The starting design was an 83-residue minibinder of four helices, modelled against FMN-dependent NADH:quinone oxidoreductase 1 from Bacillus cereus.

Starting binder: QEDVYTLEDLRDALEELAEEAEEKGEPISVKEAIELLEQFLENNPDIDEDEEDAADMTLDYFFHKHDGPGFLEALLDFRAAHH

Target: MSKVLFVKANDRPAEQAVSSKMYETFVSTYKEANPNTEITELDLFALDLPYYGNIAISGGYKRSQGMELTAEEEKAVATVDQYLNQFLEADKVVFAFPLWNFTVPAPLITYISYLSQAGKTFKYTANGPEGLVGGKKVVVLGARGSDYSSEQMAPMEMAVNYVTTVLGFWGITNPETVVIEGHNQYPDRSQQIVEEGLENVKKVAAKF

Predicted starting complex, target first:
Amino acid sequence: MSKVLFVKANDRPAEQAVSSKMYETFVSTYKEANPNTEITELDLFALDLPYYGNIAISGGYKRSQGMELTAEEEKAVATVDQYLNQFLEADKVVFAFPLWNFTVPAPLITYISYLSQAGKTFKYTANGPEGLVGGKKVVVLGARGSDYSSEQMAPMEMAVNYVTTVLGFWGITNPETVVIEGHNQYPDRSQQIVEEGLENVKKVAAKF
Amino acid sequence: QEDVYTLEDLRDALEELAEEAEEKGEPISVKEAIELLEQFLENNPDIDEDEEDAADMTLDYFFHKHDGPGFLEALLDFRAAHH
């Protein structure tokens, strides 16, 4: 039985946020087409996600070596394990996020940091690092108010590029990506841009 | 090169690599560090998944400890192969 994990990284409601509309459209389309699938929805802004720092990094290392952990390290490692195992168990994953200040919202950075674990999502080989989760099917849903498609603007897009780069490092090299962009830059075309983008979201969701 | 049989051997060999690089004023070689991990794995063919993960974590922690020159170099090599 397929397990699907939906990851939402926007605390604004769908009425106010295009990435939230993309998320709701994908989830509703997918649920309608797959009514008996095991689905988990993860709303990152609704969670308490401690920063991924030295306590978690040292705790993970110490545990791997059979060393004693402090209470703080045990708590930090347990939190990382919770989200890492949830991700590892999913056959399909969907990420939905806006571009805020060049990149993704902060909770998504923390969540991705929890998932980047040597021996779990990637490993080191004689030929360099190798991804371990390339068998997962992943969709990336990105929304940005400005149009980043030009050669001048593309390097400034560090939200979808960041996520797809990390997914590639984990072995997911060609995730399906749906982007809605320019809806704030072109206000007279905003409704058309969003409506056309949401139709693309439905098509991807129906084939997922 | 010392024989790398235990996780402690791996840790010690990695730190020797870092000391040698510092003495020469050179960056730590990611390739040599990975070769130490491969030596450990070759010497432990019956290793279980948890111990293999621990070996990967040992190398990853070493890269983090040294402010990521190995992690950044590995990421750049991945990008070159991917593009």
């Amino acid at each position: 039985m397929s397990k699907v994990l939906f990851v939402k990284a926007n605390d604004r409601p769908a009425e106010q946020a295009v990435s939230s509309k993309m998320y709701e459209t994908f989830v509703s389309t997918y649920k309608e087409a797959n009514p008996n699938t095991e689905i988990t929805e993860l709303d990152l802004f609704a969670l308490d996600l401690p920063y991924y720092g030295n306590i978690a990094i040292s705790g993970g290392y110490k545990r791997s070596q059979g060393m004693e952990l402090t209470a703080e390290e045990e708590k930090a490692v347990a939190t990382v394990d919770q989200y890492l195992n949830q991700f590892l168990e999913a056959d399909k994953v969907v990420f939905a996020f806006p571009l805020w200040n060049f990149t993704v919202p902060a909770p998504l950075i923390t969540y991705i940091s929890y998932l980047s674990q040597a021996g779990k999502t990637f490993k080191y080989t004689a030929n360099g690092p190798e991804g371990l989760v390339g068998g997962k099917k992943v969709v990336v849903l990105g929304a940005r108010g400005s149009d980043y498609s030009s050669e001048q603007m593309a390097p400034m897009e560090m939200a979808v590029n960041y996520v797809t780069t990390v997914l590639g490092f984990w072995g997911i090299t060609n995730p399906e990506t749906v982007v809605i962009e320019g809806h704030n830059q072109y206000p007279d075309r905003s409704q058309q841009i969003v409506e056309e983008g949401l139709e693309n979201v439905k098509k991807v969701a129906a084939k997922f | 090169q010392e024989d790398v049989y235990t996780l402690e051997d791996l840790r010690d060999a990695l730190e020797e690599l870092a000391e040698e690089a510092e003495e020469k004023g050179e960056p730590i070689s990611v390739k040599e560090a990975i070769e130490l991990l491969e030596q450990f794995l070759e010497n432990n063919p019956d290793i279980d998944e948890d111990e293999e993960d621990a070996a990967d974590m040992t190398l990853d922690y070493f890269f983090h400890k040294h402010d990521g020159p190995g992690f950044l170099e590995a990421l750049l090599d991945f990008r070159a192969a991917h593009h």

Every structure and every statement about binding here came from computation, not from experiment.

Binder helix 3 lay between a helical stretch of the target (I57 to Q65) and a segment of loop and strand (A118 to P129). Binder D56, L59, D60 and F63 gathered around target Y124, joined by L37 from helix 2. Helix 2 also reached target A126, helix 4 rested on target P129 and F169, and helix 1 contributed a hydrogen bond to target Q65. Each mutant was made from, and compared with, the best design so far, called the template. All mutations were in the binder.

The mutation D60->M replaced an aspartate that lay against target A118 and Y124 and hydrogen-bonded to the latter. The mutant was predicted to bind worse. Methionine touched target Q117 and A118 but not Y124, and binder F63 also lost that tyrosine. A short polar side chain probably helped hold Y124 in a way that the longer, nonpolar methionine could not. The template was unchanged.

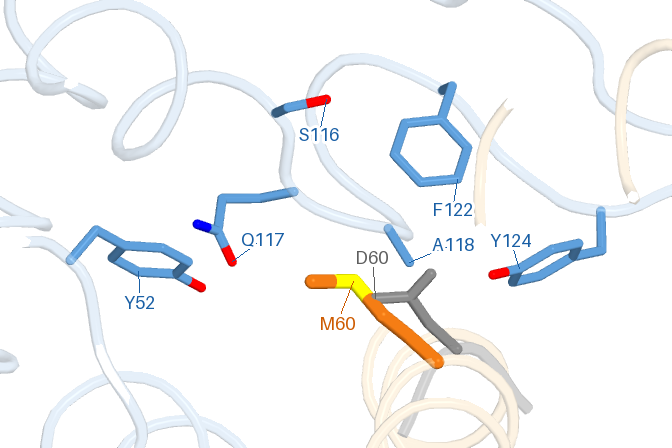
D60->M beside target Q117, A118 and Y124, with the old side chain in gray, the new one in orange and target residues in blue. The close-ups each come from a single predicted structure, whose polar contacts are dashed; the description keeps to bonds found in a majority of the models.

In D56->N/L75->F, the original aspartate touched target A118, G119 and K123 and hydrogen-bonded to the Y124 backbone, while the leucine in helix 4 met target F169. The pair was predicted to stabilize the complex and became the template. N56 kept the backbone bond without carrying a charge, and F75 reached target T165 as well as F169. A neutral amide may have been cheaper to bury, and the ring may have covered more nonpolar surface, but their contributions were not separated.

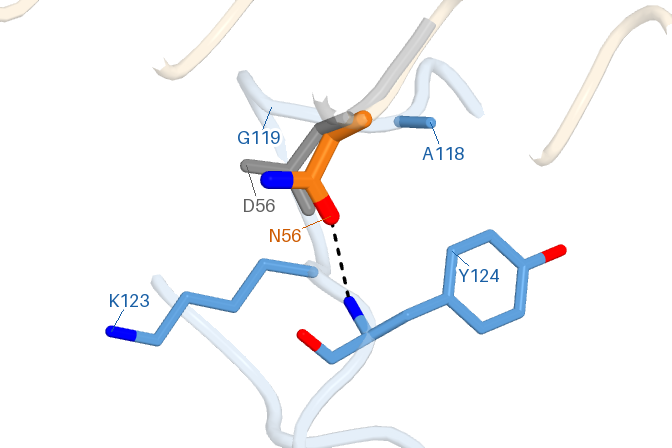
D56->N with target A118, G119, K123 and Y124.

E38->D/M57->I/L72->W altered a glutamate bonded to the backbone of target A126, a methionine lying on target G60, Y61 and S64, and a leucine with no lasting target contact. Computed binding stayed about level, and the template was retained. D38 only grazed A126, the new isoleucine kept just S64, and W72 found no steady partner. New contacts from helix 1 to target Y61 and Q65 may have offset these losses.

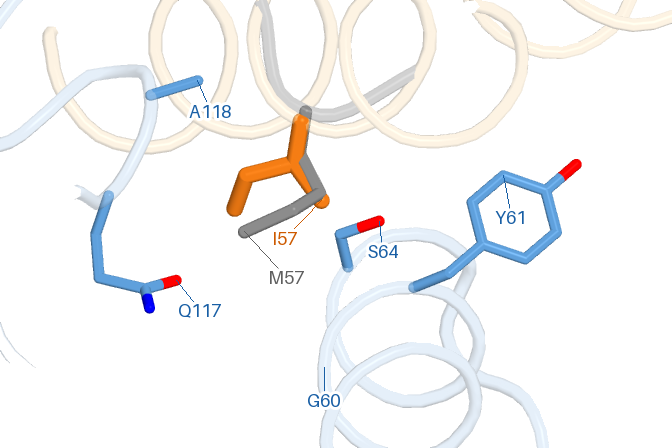
M57->I near target G60, Y61 and S64.

R11->E reversed the charge of the helix 1 residue that hydrogen-bonded to target Q65. Predicted binding was weaker, so arginine stayed. The glutamate bonded to target Y61 instead, while binder T58 lost contact with that ring. The long, hydrogen-donating arginine apparently suited this edge of the site better than a shorter acid.

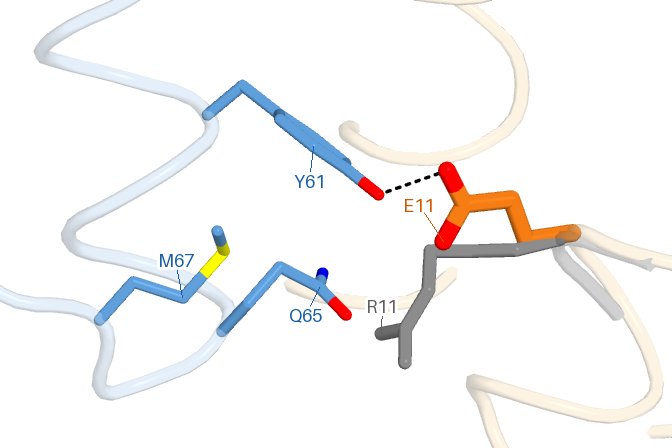
R11->E with target Y61, Q65 and M67.

N56->D/H82->T restored aspartate at the position bonded to the target Y124 backbone and replaced a helix 4 histidine that had no steady partner. The mutant was slightly inferior by the score and was set aside. D56 kept the bond and regained target G119, and T82 reached target T173, but binder M57 lost target Y61. This fitted a mild preference for the neutral amide, although the threonine could also have been responsible.

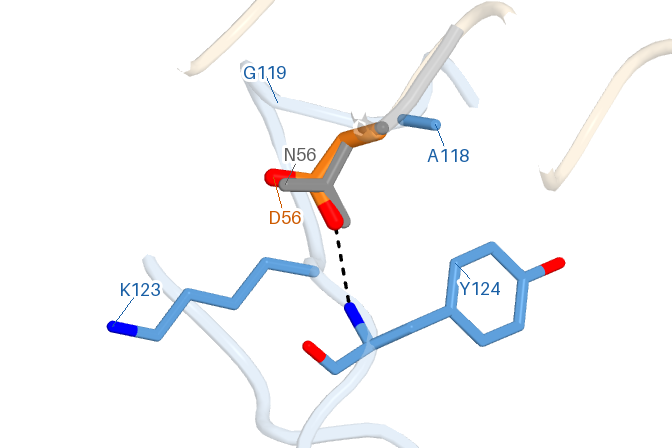
N56->D among target A118, G119, K123 and Y124.

R11->L/H64->F substituted nonpolar residues for the arginine bonded to target Q65 and a helix 3 histidine resting on target I57. Computed binding went down, and neither mutation was kept. L11 merely brushed target Y61, whereas F64 preserved the histidine's contact. Since both replacements of R11 had given up its bond to Q65, that loss was a plausible cause, though an effect of F64 could not be excluded.

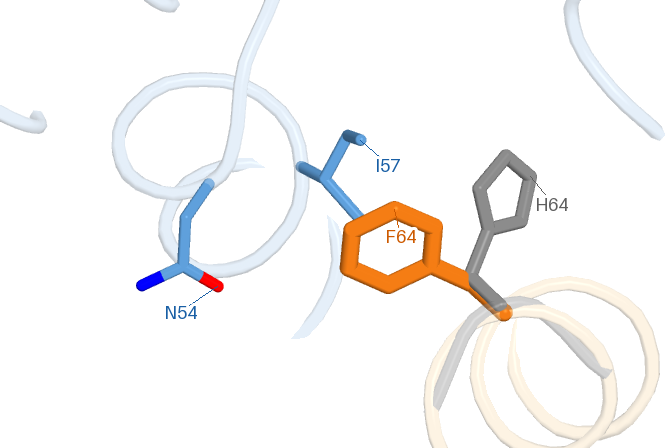
H64->F beside target N54 and I57.

E38->H/A54->H/A74->V changed the glutamate bonded to target A126 and two alanines, which touched target S64 and P129, respectively. The combination was predicted to destabilize the complex and was dropped. All three new residues kept those partners, with H38 losing a backbone hydrogen bond and H54 gaining one to S64. However, binder M57 and T58 lost target Y61, and binder H64 lost target I57, suggesting that added bulk disturbed the seating of helix 3.

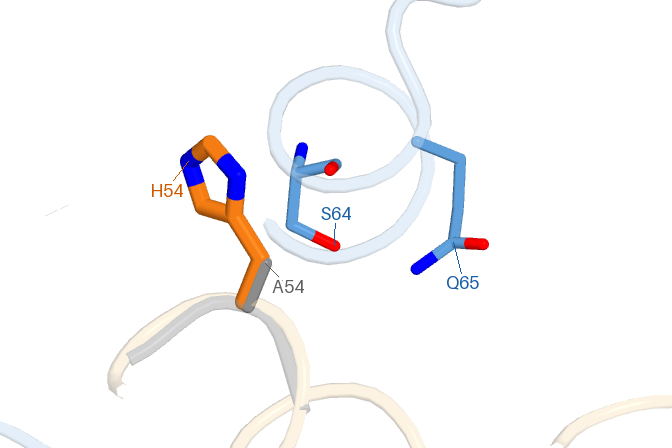
A54->H next to target S64 and Q65.

N56->W placed a large ring where asparagine had touched target A118 and K123 and bonded to the Y124 backbone. Predicted binding was essentially unchanged, and the template kept asparagine. The binder shifted, with tryptophan lying on target Y124 and T125. Binder E49 formed a salt bridge with target K123, and the backbone of binder A54 bonded to target Q65. This altered arrangement seemed to compensate for the lost hydrogen bond.

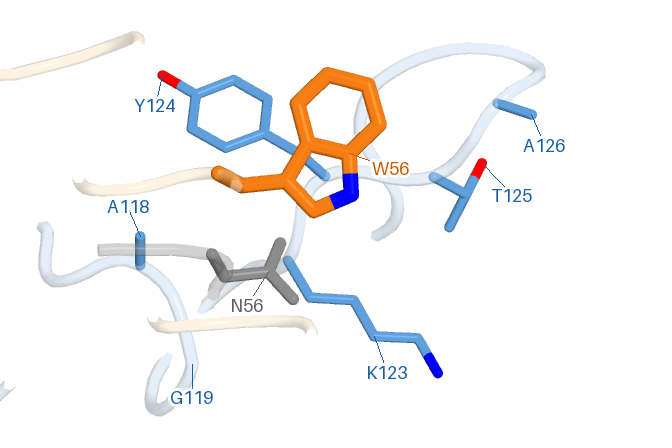
N56->W with target A118, K123, Y124 and T125.

E38->D/F71->G shortened the glutamate bonded to target A126 and removed a helix 4 ring that lay on target F169. The mutant was about equal by the score and was not adopted. D38 still touched A126 without the hydrogen bond, and G71 made only faint contact with target F122 and Y124. Either the lost interactions were modest, or gains such as binder I34 meeting Y124 balanced them.

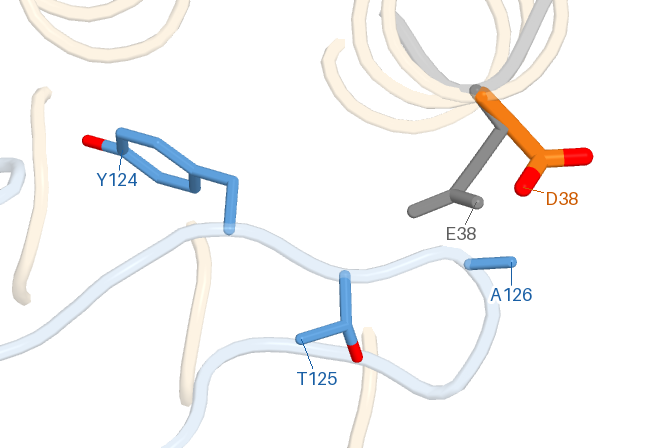
E38->D near target Y124, T125 and A126.

E38->V/N56->I exchanged the side chains bonded to the backbones of target A126 and Y124 for branched nonpolar ones. The mutant was predicted to bind slightly worse, leaving the template in place. The binder moved and both bonds disappeared, with V38 against target T125 and A126 and I56 against target A118 and G119. Isoleucine may have given up the Y124 bond without supplying the contact with that residue that tryptophan had made.

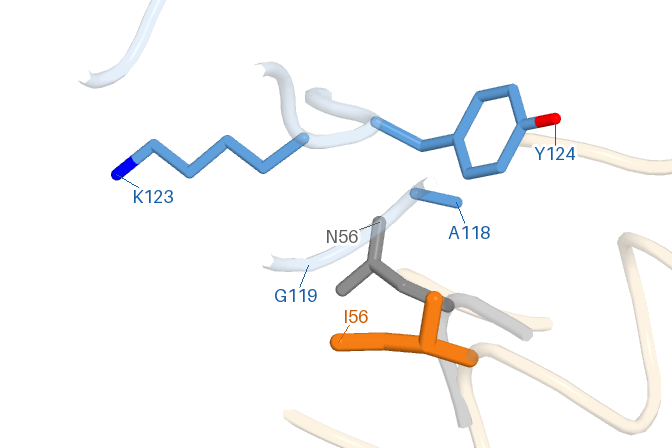
N56->I beside target A118, G119, K123 and Y124.

E42->D/M57->E/H64->Y involved a helix 2 glutamate with no regular target contact, the methionine on target G60, Y61 and S64, and the histidine on target I57. Computed binding hardly moved, so the template stood. D42 remained unengaged, and E57 hydrogen-bonded to S64 but lost the methionine's other contacts. Binder Y64 kept target I57 and added a hydrogen bond to target N54. The polar gains and reduced packing may have cancelled.

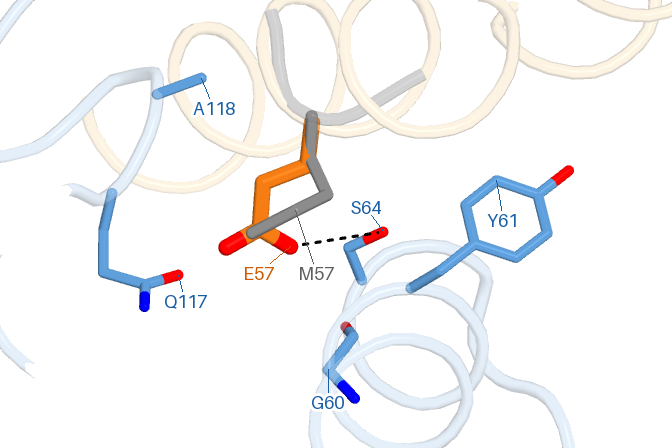
M57->E with target G60, Y61 and S64.

D53->Y/N56->F introduced aromatic residues one turn apart in helix 3. The aspartate had touched target G119 and formed a salt bridge with K120, and the asparagine had bonded to the target Y124 backbone. Predicted binding was far weaker, and the mutant was discarded. The binder could not be placed reliably, so no new contacts could be assigned. Two rings may have crowded the target loop, but bulk at position 56 alone was an unlikely explanation because tryptophan had been tolerated.

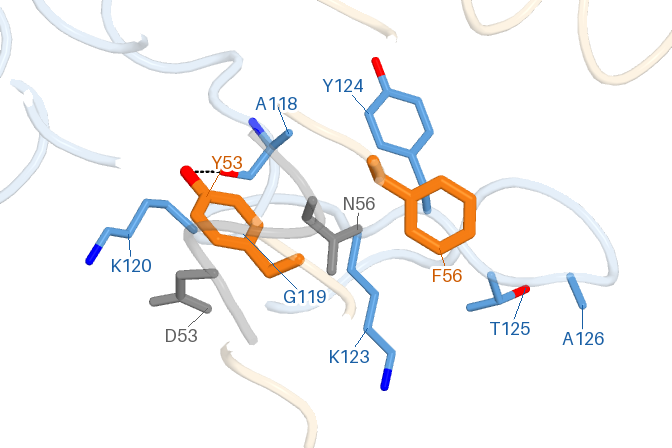
D53->Y/N56->F with target G119, K120, K123 and Y124.

D53->L/A74->S replaced the same salt-bridging aspartate along with the alanine on target P129. The mutant was predicted to bind about as well as the template and was not carried forward. L53 lay against target G119 and K120, while S74 scarcely reached P129. The salt bridge thus appeared dispensable, perhaps because the hydrocarbon portion of lysine also offers a packing surface.

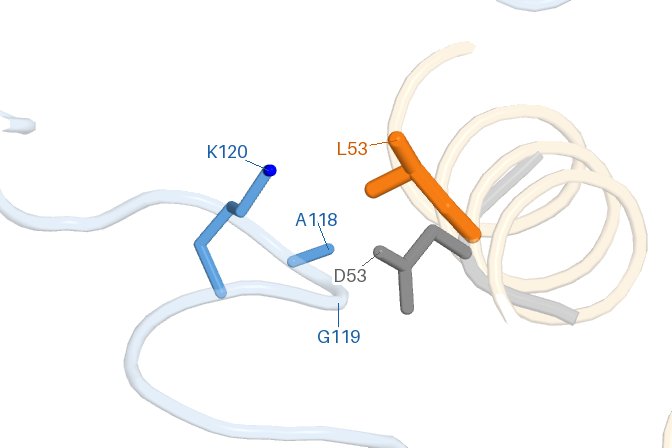
D53->L beside target A118, G119 and K120.

M57->Y put a phenol ring in place of the methionine on target G60, Y61 and S64. The mutation was predicted to destabilize the complex and was rejected. Tyrosine retained those contacts and even bonded to the backbone of target I57, but binder E38 lost target A126 and binder T58 lost target Y61. Accommodating a rigid ring against the target helix probably came at the expense of the fit elsewhere.

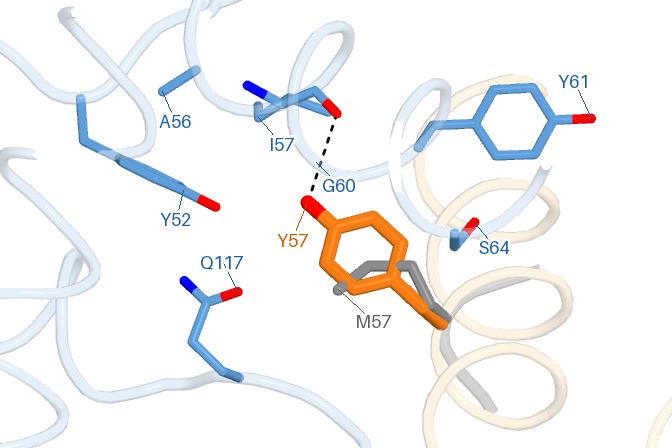
M57->Y among target I57, G60, Y61 and S64.

M57->H set a smaller, more polar ring at the same methionine's site on the target helix. The mutant was inferior by the score, and methionine remained. Histidine also touched target G60, Y61 and S64, and binder E38 again lost its bond to target A126. The local contacts did not explain the decline, but the two single mutants together suggested that rings fitted this position poorly.

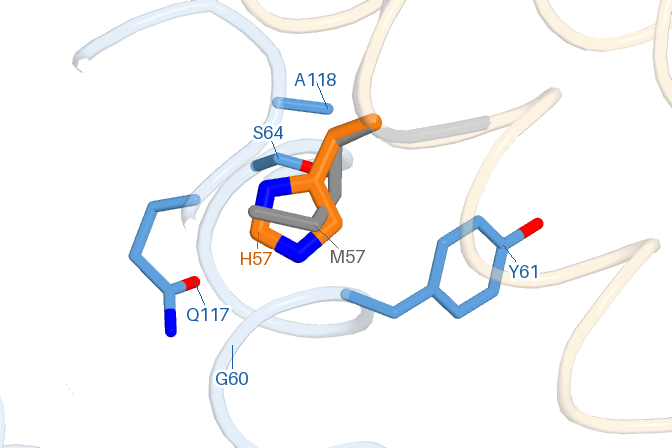
M57->H near target G60, Y61 and S64.

D53->V/M57->I/H64->Y changed three residues along helix 3: the aspartate paired with target K120, the methionine on target G60, Y61 and S64, and the histidine on target I57. Predicted binding was stronger, and this mutant became the template. V53 rested on target G119 and K120, the new isoleucine met target Y61 and S64, and Y64 bonded to target N54 while retaining target I57. Compact nonpolar packing and the longer reach of tyrosine may have worked together. No single mutation could be credited, and the isoleucine and tyrosine had each appeared earlier in combinations that made no clear difference.

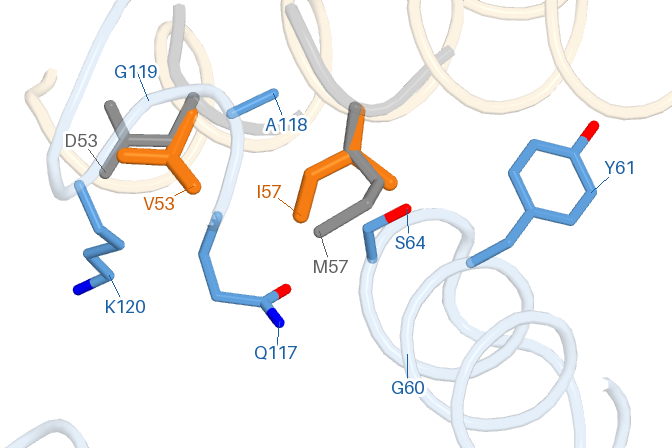
D53->V/M57->I with target Y61, S64, G119 and K120.

E38->V, this time alone, replaced the helix 2 glutamate that touched target A126 and bonded to its backbone. Computed binding went up slightly, and the mutation was kept. Valine maintained the contact without the bond, and binder I34 lost target T125. The contacts showed no obvious gain, although a small nonpolar residue may have been cheaper to bury beside alanine than a carboxylate. The result also hinted that N56->I had been the liability in the earlier pairing.

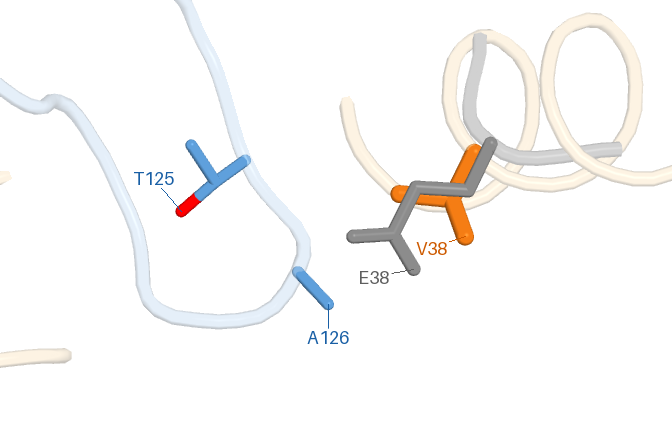
E38->V beside target T125 and A126.

The best design overall carried E38->V/D53->V/D56->N/M57->I/H64->Y/L75->F. It was predicted to bind far better than the starting design, and its interface was modelled with moderate confidence.

Final binder: QEDVYTLEDLRDALEELAEEAEEKGEPISVKEAIELLVQFLENNPDIDEDEEVAANITLDYFFYKHDGPGFLEAFLDFRAAHH

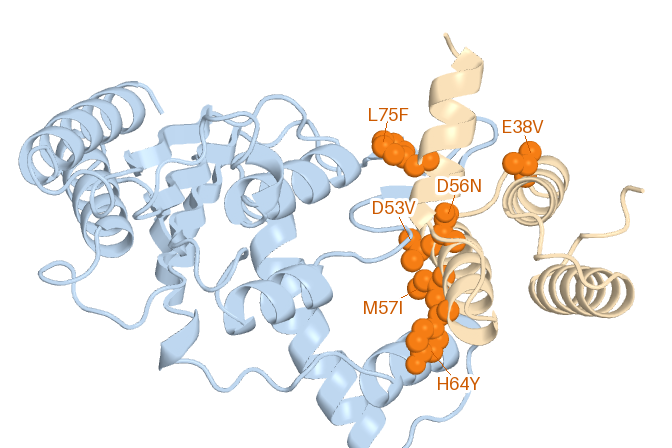
The whole final complex, with the target in pale blue, the binder in pale orange and side chains that differ from the start as orange spheres.

For this target, the predictions favored an interface carried by binder helix 3, with D60 and N56 hydrogen-bonding to target Y124 and nonpolar I34, L37, L59, F63 and F71 surrounding that tyrosine. Along the target helix, they favored arginine at binder position 11 to reach target Q65. Isoleucine at 57 and a tyrosine at 64 that reached target N54 were favored as a set with valine at 53, which lay on the target loop. A small nonpolar residue at 38 was slightly preferred beside target A126, and phenylalanine at 75, introduced only together with N56, covered target P129 and F169. The predictions disfavored methionine at 60, glutamate at 11, tyrosine or histidine at 57 and, most strongly, paired aromatic residues at 53 and 56.